User: An arginine on the target, a bacterial four-helix bundle protein, hydrogen-bonds to the backbone of this 69-residue minibinder.

The target's sequence is: MAQPITSYRDLVVWQKGLDLAEFVFRMTASFPESERFGLSAQMRRAAVSIPSNIAEGHRHRRPSYIHHVVIALGSHAELETQALLAERLGFVKAADMKRFHEHATPVGELAHGLLRSLEARR

The starting binder's is: SNPEARRAYERFMEALRRGAPDDEIDRLQREVARLAVGPGEDSPVTARALQAVLDGIRAAAEERRRRQQ

Structure prediction before any mutation:
């Protein structure tokens, strides 16, 4: 019983992007206080950018929508790299890194799928 | 985790907070990226990606200092 997509809130990639952002806020809350304006802030900014750009793009005609999905994919790659740094610096436990990938990987896959779908339309 | 990379990163962040000269920040940033890559584990692509992340942290710190002046 699939419903038609009438709002960005119906997009699975948006829903999972929001879940990823929530997890990143929880994960970075355990970082040292010195990172409040450092890596913690950067990761939170990148995480929020993903669903924000998907939502904004959904309101636009296809060329602008594509542009926003590309920005969201850029933010996703940035976030993954920031998480790698956080792990190498010892800010992130192995269990949380595993959970991060469980949230992040599907978001990346869905965003790529959305991009391909938009690029295939005429 | 890598304690050496952690200590280098802490020095980099301290230098950003006090507004150290660009050449000092450049050197510290390169050291963090080098140590965070790890010996024989990652490609030059990973090193460049880590450098870009550190560029973002540096830019945000510089913007904060500018707004506070």
């Amino acid at each position: 019983m699939a419903q038609p997509i009438t709002s960005y809130r119906d997009l699975v990639v948006w829903q999972k992007g929001l879940d990823l952002a929530e997890f990143v806020f929880r994960m970075t809350a355990s970082f040292p206080e010195s990172e409040r304006f450092g890596l913690s802030a950067q990761m939170r900014r990148a995480a929020v950018s993903i669903p924000s750009n998907i939502a904004e793009g959904h309101r636009h005609r296809r060329p602008s929508y594509i542009h926003h999905v590309v920005i969201a994919l850029g933010s996703h790659a940035e976030l993954e790299t920031q998480a790698l740094l956080a792990e190498r610096l010892g800010f992130v436990k192995a269990a949380d890194m595993k959970r991060f990938h469980e949230h992040a990987t599907p978001v990346g896959e869905l965003a790529h799928g959305l991009l391909r779908s938009l690029e295939a339309r005429r | 985790s890598n304690p050496e990379a952690r200590r280098a990163y802490e020095r980099f962040m301290e230098a950003l907070r006090r507004g150290a000269p660009d050449d000092e920040i450049d050197r510290l940033q390169r050291e963090v990226a080098r140590l965070a890559v790890g010996p024989g584990e990652d490609s030059p692509v990973t090193a460049r990606a880590l450098q870009a992340v550190l560029d973002g942290i540096r830019a945000a710190a510089e913007e904060r200092r500018r707004r506070q002046q």

How do they meet?

Advisor: Every structure and change in binding here is a computed prediction, not a measurement. That arginine is the target's Arg88, which meets the backbone of binder Asn2, Ala36 and Val37. The binder's first helix lies against the target's Glu35, Leu89 and Phe91, and its third runs over the target's Leu85, Thr81, Gln82, Leu39 and Phe37. Each variant is built on and compared with the reference, the best design so far.

User: Binder Arg6 rests on the target's Leu89 and Phe91 and hydrogen-bonds to the Leu89 backbone. Does R6E+A36I improve binding, or is it a liability?

Advisor: It's predicted to be a serious liability. Glu6 keeps only the Leu89 packing. Ile36 adds packing on target Leu85, Arg88 and Leu89, but binder Val37 loses Arg88 and binder Ile57 loses target Leu39. Glutamate cannot donate arginine's hydrogen bond, though either substitution could be responsible.

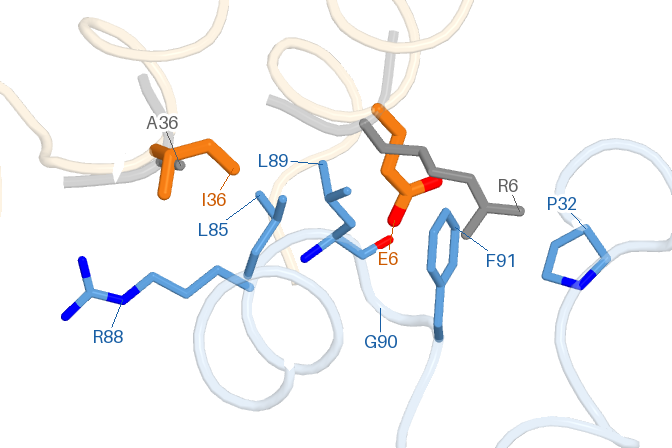
R6E+A36I near target Leu85, Arg88, Leu89 and Phe91, with old side chains gray, new ones orange and target residues blue. Here and below, any dashes link polar atoms that lie close in one sampled model; the text goes by what most predictions agree on, which may be fewer bonds.

User: Binder Val37, in the second helix, bonds to target Arg88 through its backbone. Is V37A predicted to be the better binder?

Advisor: Yes, predicted better, and it becomes the reference. Ala37 keeps the same bond, so the contacts don't explain the gain. Alanine's greater comfort in a helix may help.

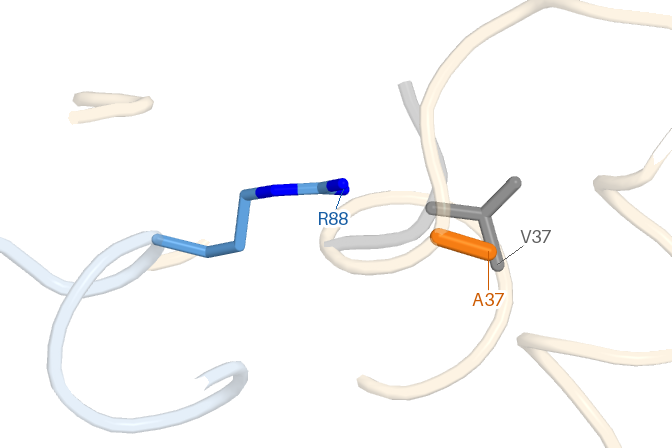
V37A beside target Arg88.

User: Binder Met13 only grazes target Ser34, Glu35 and Gly38, and binder Glu62 has no lasting contact. Evaluate M13R+E62Q against the reference.

Advisor: It probably outperforms the reference, and both substitutions carry forward. Arg13 forms a salt bridge with Glu35 and a hydrogen bond to the Ser34 backbone, while Gln62 stays off the target. Pairing opposite charges is the likelier explanation, but neither substitution is tested alone.

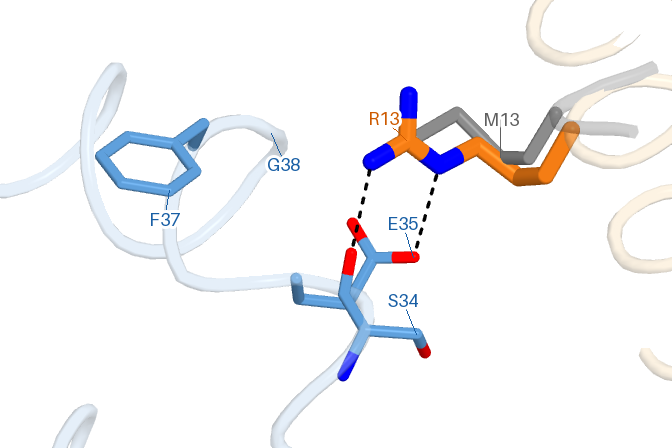
M13R with target Ser34, Glu35, Phe37 and Gly38.

User: In the binder's third helix, Val53 sits on target Thr81 and Gln82, and Ile57 on target Leu39. Gain, loss or no change from V53L+I57M?

Advisor: A large predicted loss. Both keep their partners, and Leu53 also reaches target Leu85. The contacts show no clear cause, though longer side chains may hold the helix away from the target.

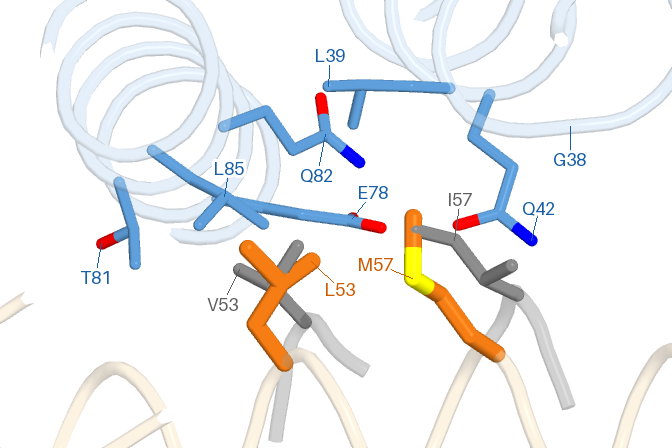
V53L+I57M among target Leu39, Thr81, Gln82 and Leu85.

User: Tell me whether I57F, at that same Leu39 contact, leaves binding better or worse.

Advisor: Worse, by prediction. Phe57 covers target Gly38 and Leu39, and binder Leu50 picks up target Thr81, but binder Arg64 leaves target Phe37. The bulky ring may tilt the helix.

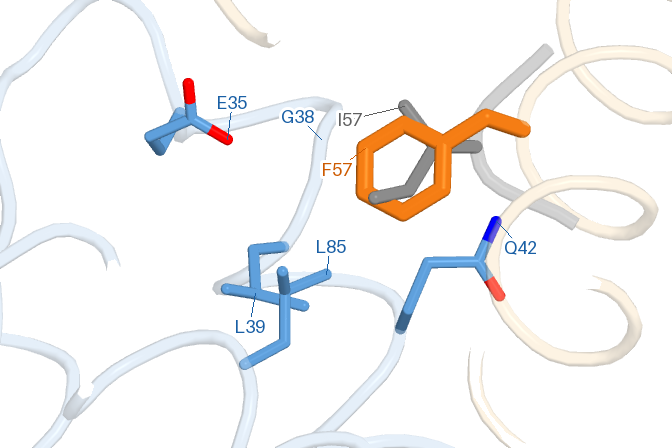
I57F near target Gly38, Leu39 and Gln42.

User: Binder Ala36 now nestles against target Arg88 as well as bonding to it through the backbone. Does A36R help, or is it a liability?

Advisor: It's a predicted liability. Arg36 hardly meets Arg88, and binder Ala37 loses its bond there. Binder Leu35 and Glu41 engage Arg88 instead, by a backbone bond and a salt bridge. A large side chain here probably disturbs the helix end that holds Arg88, and like charges may add repulsion.

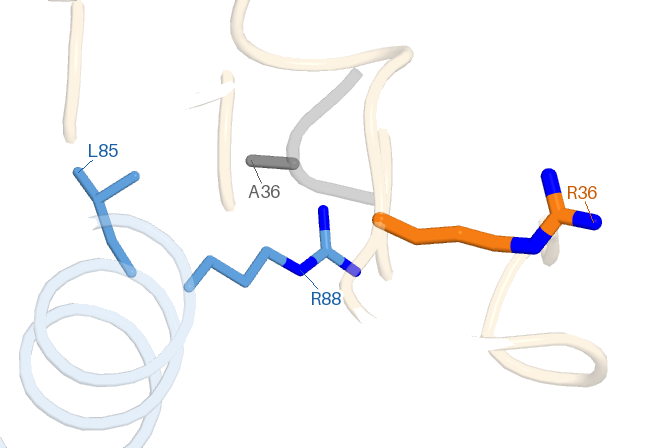
A36R with target Leu85 and Arg88.

User: Binder Arg64, late in the third helix, leans on target Phe37. Is R64H predicted to bind better?

Advisor: No, predicted comparable, so the reference stays. His64 has no stable contact, which suggests that touching Phe37 contributes little.

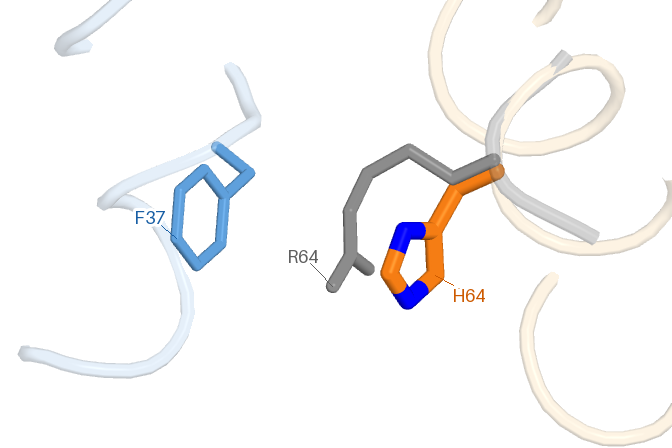
R64H beside target Phe37.

User: Binder Tyr9 hydrogen-bonds to target Glu35 and lies against it, Leu89 and Phe91. Binder Leu50 rests on target Leu85. How does Y9L+L50I compare?

Advisor: It probably underperforms the reference by a wide margin. The model finds no reliable bound arrangement, so there are no new contacts to read. Leucine lacks tyrosine's ring and hydroxyl, which could matter, but Ile50 may share the blame.

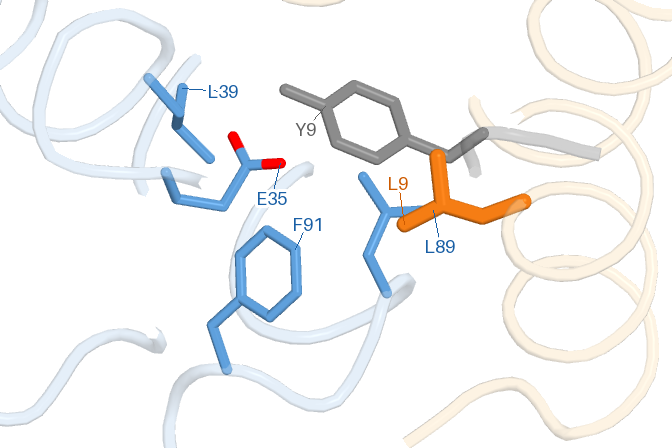
Y9L with target Glu35, Leu39, Leu89 and Phe91.

User: R6Y+Y9M replaces both binder residues on the target's Leu89 and Phe91. Gain, loss or no change?

Advisor: A large predicted loss, again without a trustworthy placement. The pair removes the side chains that hydrogen-bond to target Glu35 and the Leu89 backbone. Plausibly this patch needs shape and polar partners as well as hydrophobic bulk.

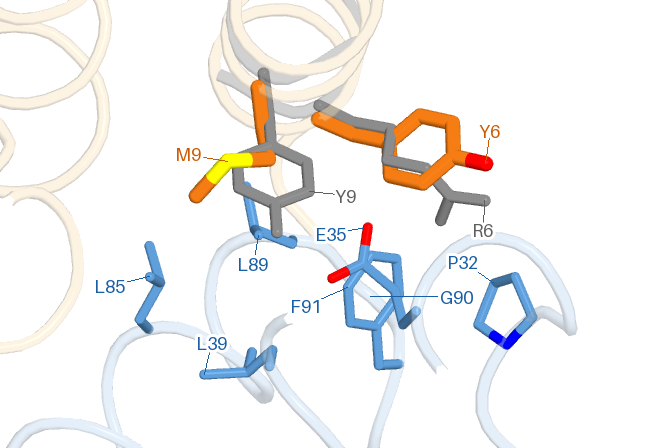
R6Y+Y9M, overlaid on the reference pose, near target Glu35, Leu89 and Phe91.

User: Does L50S, changing the binder leucine on target Leu85, leave binding better or worse?

Advisor: Much worse, in the prediction. Ser50 scarcely reaches Leu85, although binder Val53 now touches it and binder Ile57 adds target Gly38. A small polar side chain probably leaves this hydrophobic spot poorly covered.

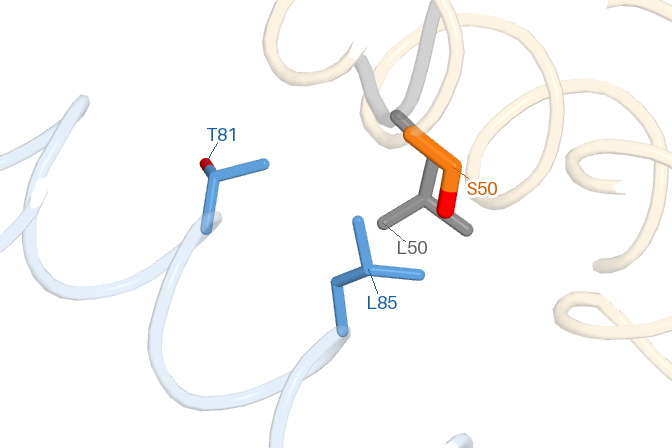
L50S with target Thr81 and Leu85.

User: Binder Arg13 pairs with target Glu35 and bonds to the target's Ser34 backbone. Is R13K an improvement or a liability?

Advisor: Neither; it's predicted to be neutral, and Arg13 stays. Lys13 keeps the salt bridge and hydrogen-bonds to Ser34, while binder Gly56 gains a backbone bond to target Gln42. Either long, positive side chain seems to serve.

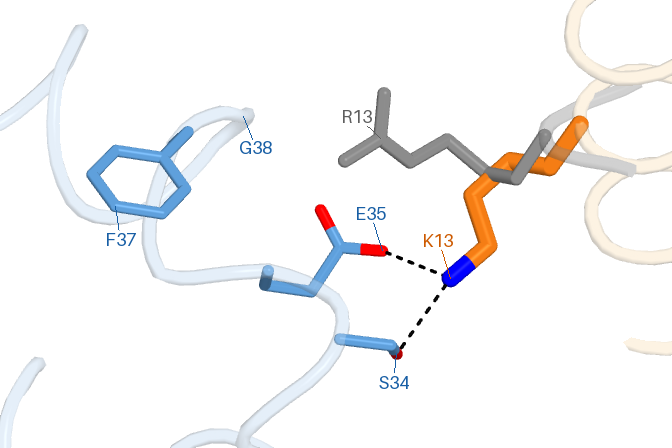
R13K near target Ser34 and Glu35.

User: R13S+A36R alters the binder's contacts with target Ser34 and Glu35, and with target Arg88. Is it predicted to be the better binder?

Advisor: No, predicted far worse. The binder shifts: Ser13 merely brushes target Glu56, and Arg36 lands on target Leu18, forming salt bridges with Asp19 and Glu22. Binder Ala37 and Ile57 lose their partners. A36R is already unfavorable alone, and removing the charge at 13 probably loosens the original placement further.

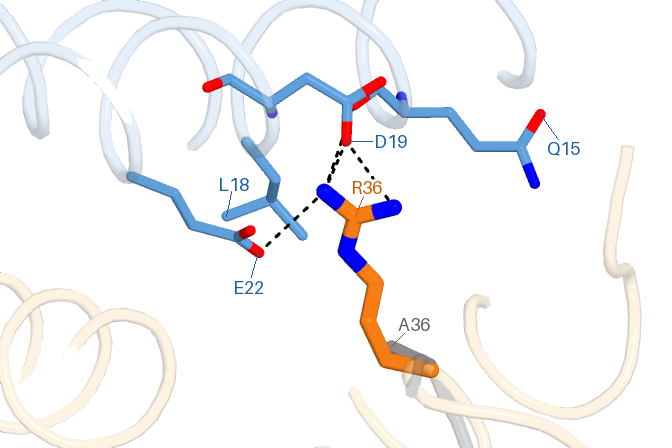
A36R near target Gln15, Leu18, Asp19 and Glu22, with the reference binder overlaid on the variant's pose.

User: Binder Pro44, at the start of the third helix, makes no consistent target contact. Evaluate P44E.

Advisor: It probably matches the reference and isn't kept. Glu44 also stays clear of the target, which may be why it makes little difference.

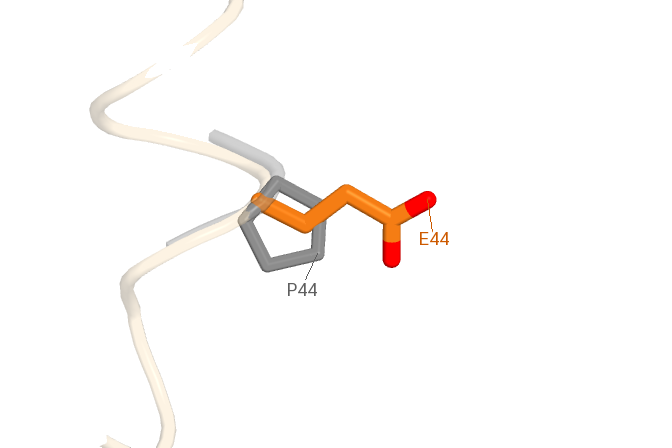
P44E, with no target residue near enough to draw.

User: Gain, loss or no change from V53F, where the binder meets target Thr81 and Gln82?

Advisor: A large predicted loss. Phe53 trades those partners for target Leu39, Gln42 and Leu85, and binder Ile57 moves from Leu39 to target Gly38. The ring appears too big for valine's place and seems to displace its neighbor.

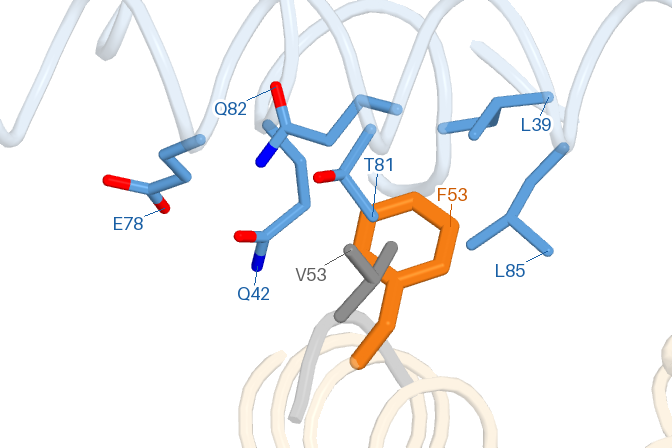
V53F among target Leu39, Gln42, Thr81, Gln82 and Leu85.

User: Binder Leu50 covers target Leu85, and binder Gly56 just skims target Gln42. Is binding better or worse with L50I+G56P?

Advisor: Neither; predicted binding looks about equal, and the reference stands. Ile50 still covers Leu85, Pro56 settles against Gln42, and binder Ile57 adds target Gly38. Isoleucine seems acceptable at 50, pointing to Y9L as the likelier problem in Y9L+L50I, unless Pro56 is compensating here.

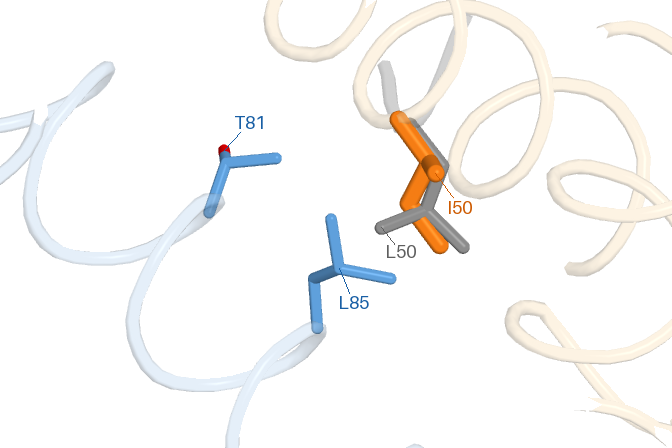
L50I with target Thr81 and Leu85.

User: Binder Arg6 holds target Leu89 and Phe91, and binder Arg13 holds target Ser34 and Glu35. Does R6M+R13T improve binding, or is it a liability?

Advisor: The prediction makes it a liability. Met6 preserves the packing without the hydrogen bond, and Thr13 only just reaches Glu35. The missing polar contacts probably account for it, in unknown proportions.

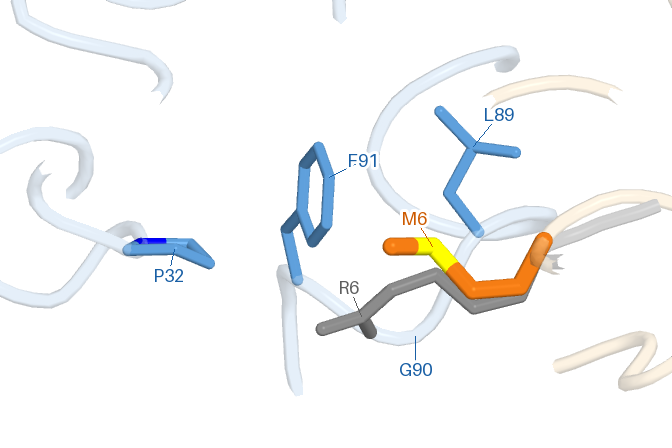
R6M near target Pro32, Leu89, Gly90 and Phe91.

User: Binder Ser1 lightly touches target Glu87 through Gly90, and binder Val53 sits on target Thr81 and Gln82. Is S1K+V53Y predicted to bind better?

Advisor: No, predicted far worse, with no dependable pose. Crowding at 53 would fit the other enlargements there, though Lys1 can't be cleared.

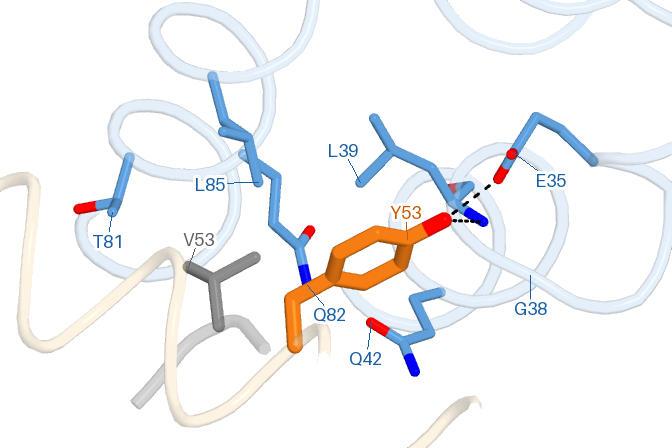
V53Y among target Leu39, Gln42, Thr81, Gln82 and Leu85.

User: Binder Tyr9 spans target Glu35, Leu89 and Phe91, while binder Arg64 touches target Phe37. Evaluate Y9V+R64W.

Advisor: It probably falls far short of the reference. The binder repositions, with Val9 faintly touching Leu89 and Trp64 making no lasting contact. Binder Arg6 loses Phe91 and its bond to Leu89, and binder Arg13 loses its bond to target Ser34. Since 64 tolerates histidine, losing the tyrosine is the likelier cause, although tryptophan isn't tested alone.

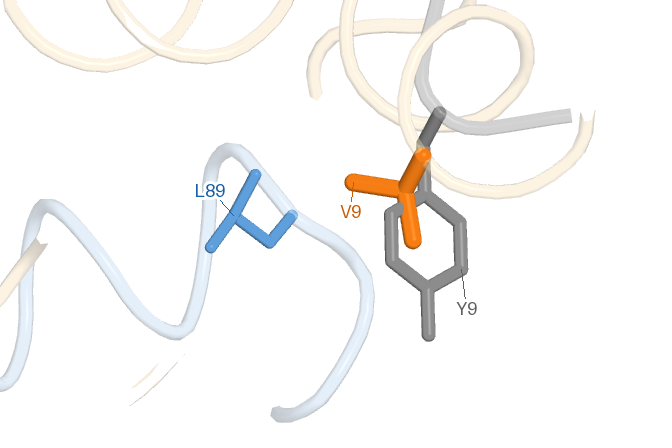
Y9V near target Leu89, with the reference binder overlaid on the variant's pose.

User: Which design comes out best overall?

Advisor: The one carrying V37A+M13R+E62Q, predicted to bind far better than the start, with a confidently modelled interface.

Its sequence is: SNPEARRAYERFREALRRGAPDDEIDRLQREVARLAAGPGEDSPVTARALQAVLDGIRAAAQERRRRQQ

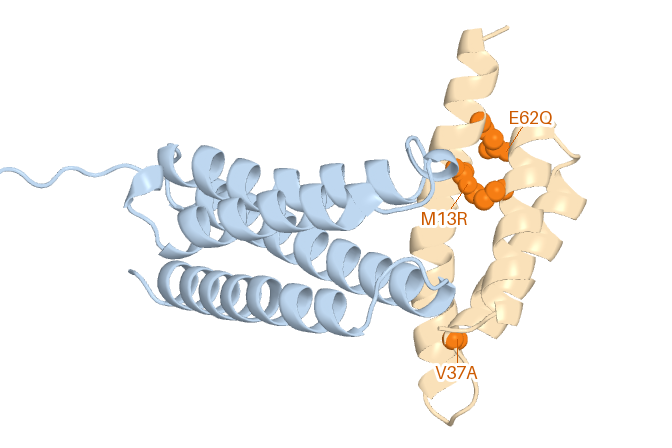
The final complex, target pale blue and binder pale orange, with side chains that differ from the start as orange spheres.

User: What does this target want from a binder?

Advisor: On the binder's first helix, the predictions favor side chains that both pack and hydrogen-bond: Arg6 and Tyr9 over the target's Leu89 and Phe91, with the tyrosine reaching Glu35. Every variant replacing either fares worse, though always with a second substitution. Arginine or lysine at 13 suits that same glutamate.

Around target Arg88, they favor small residues at binder 36 and 37, whose backbone does the bonding. On the third helix, they favor leucine or perhaps isoleucine at 50 against target Leu85, compact valine at 53 against Thr81 and Gln82, and isoleucine at 57 against Leu39. Binder positions 44 and 64 look more forgiving.

The changes to avoid, by these predictions, are added bulk at 36, 53 or 57, a small polar residue at 50, and stripping the polar contacts from the first helix.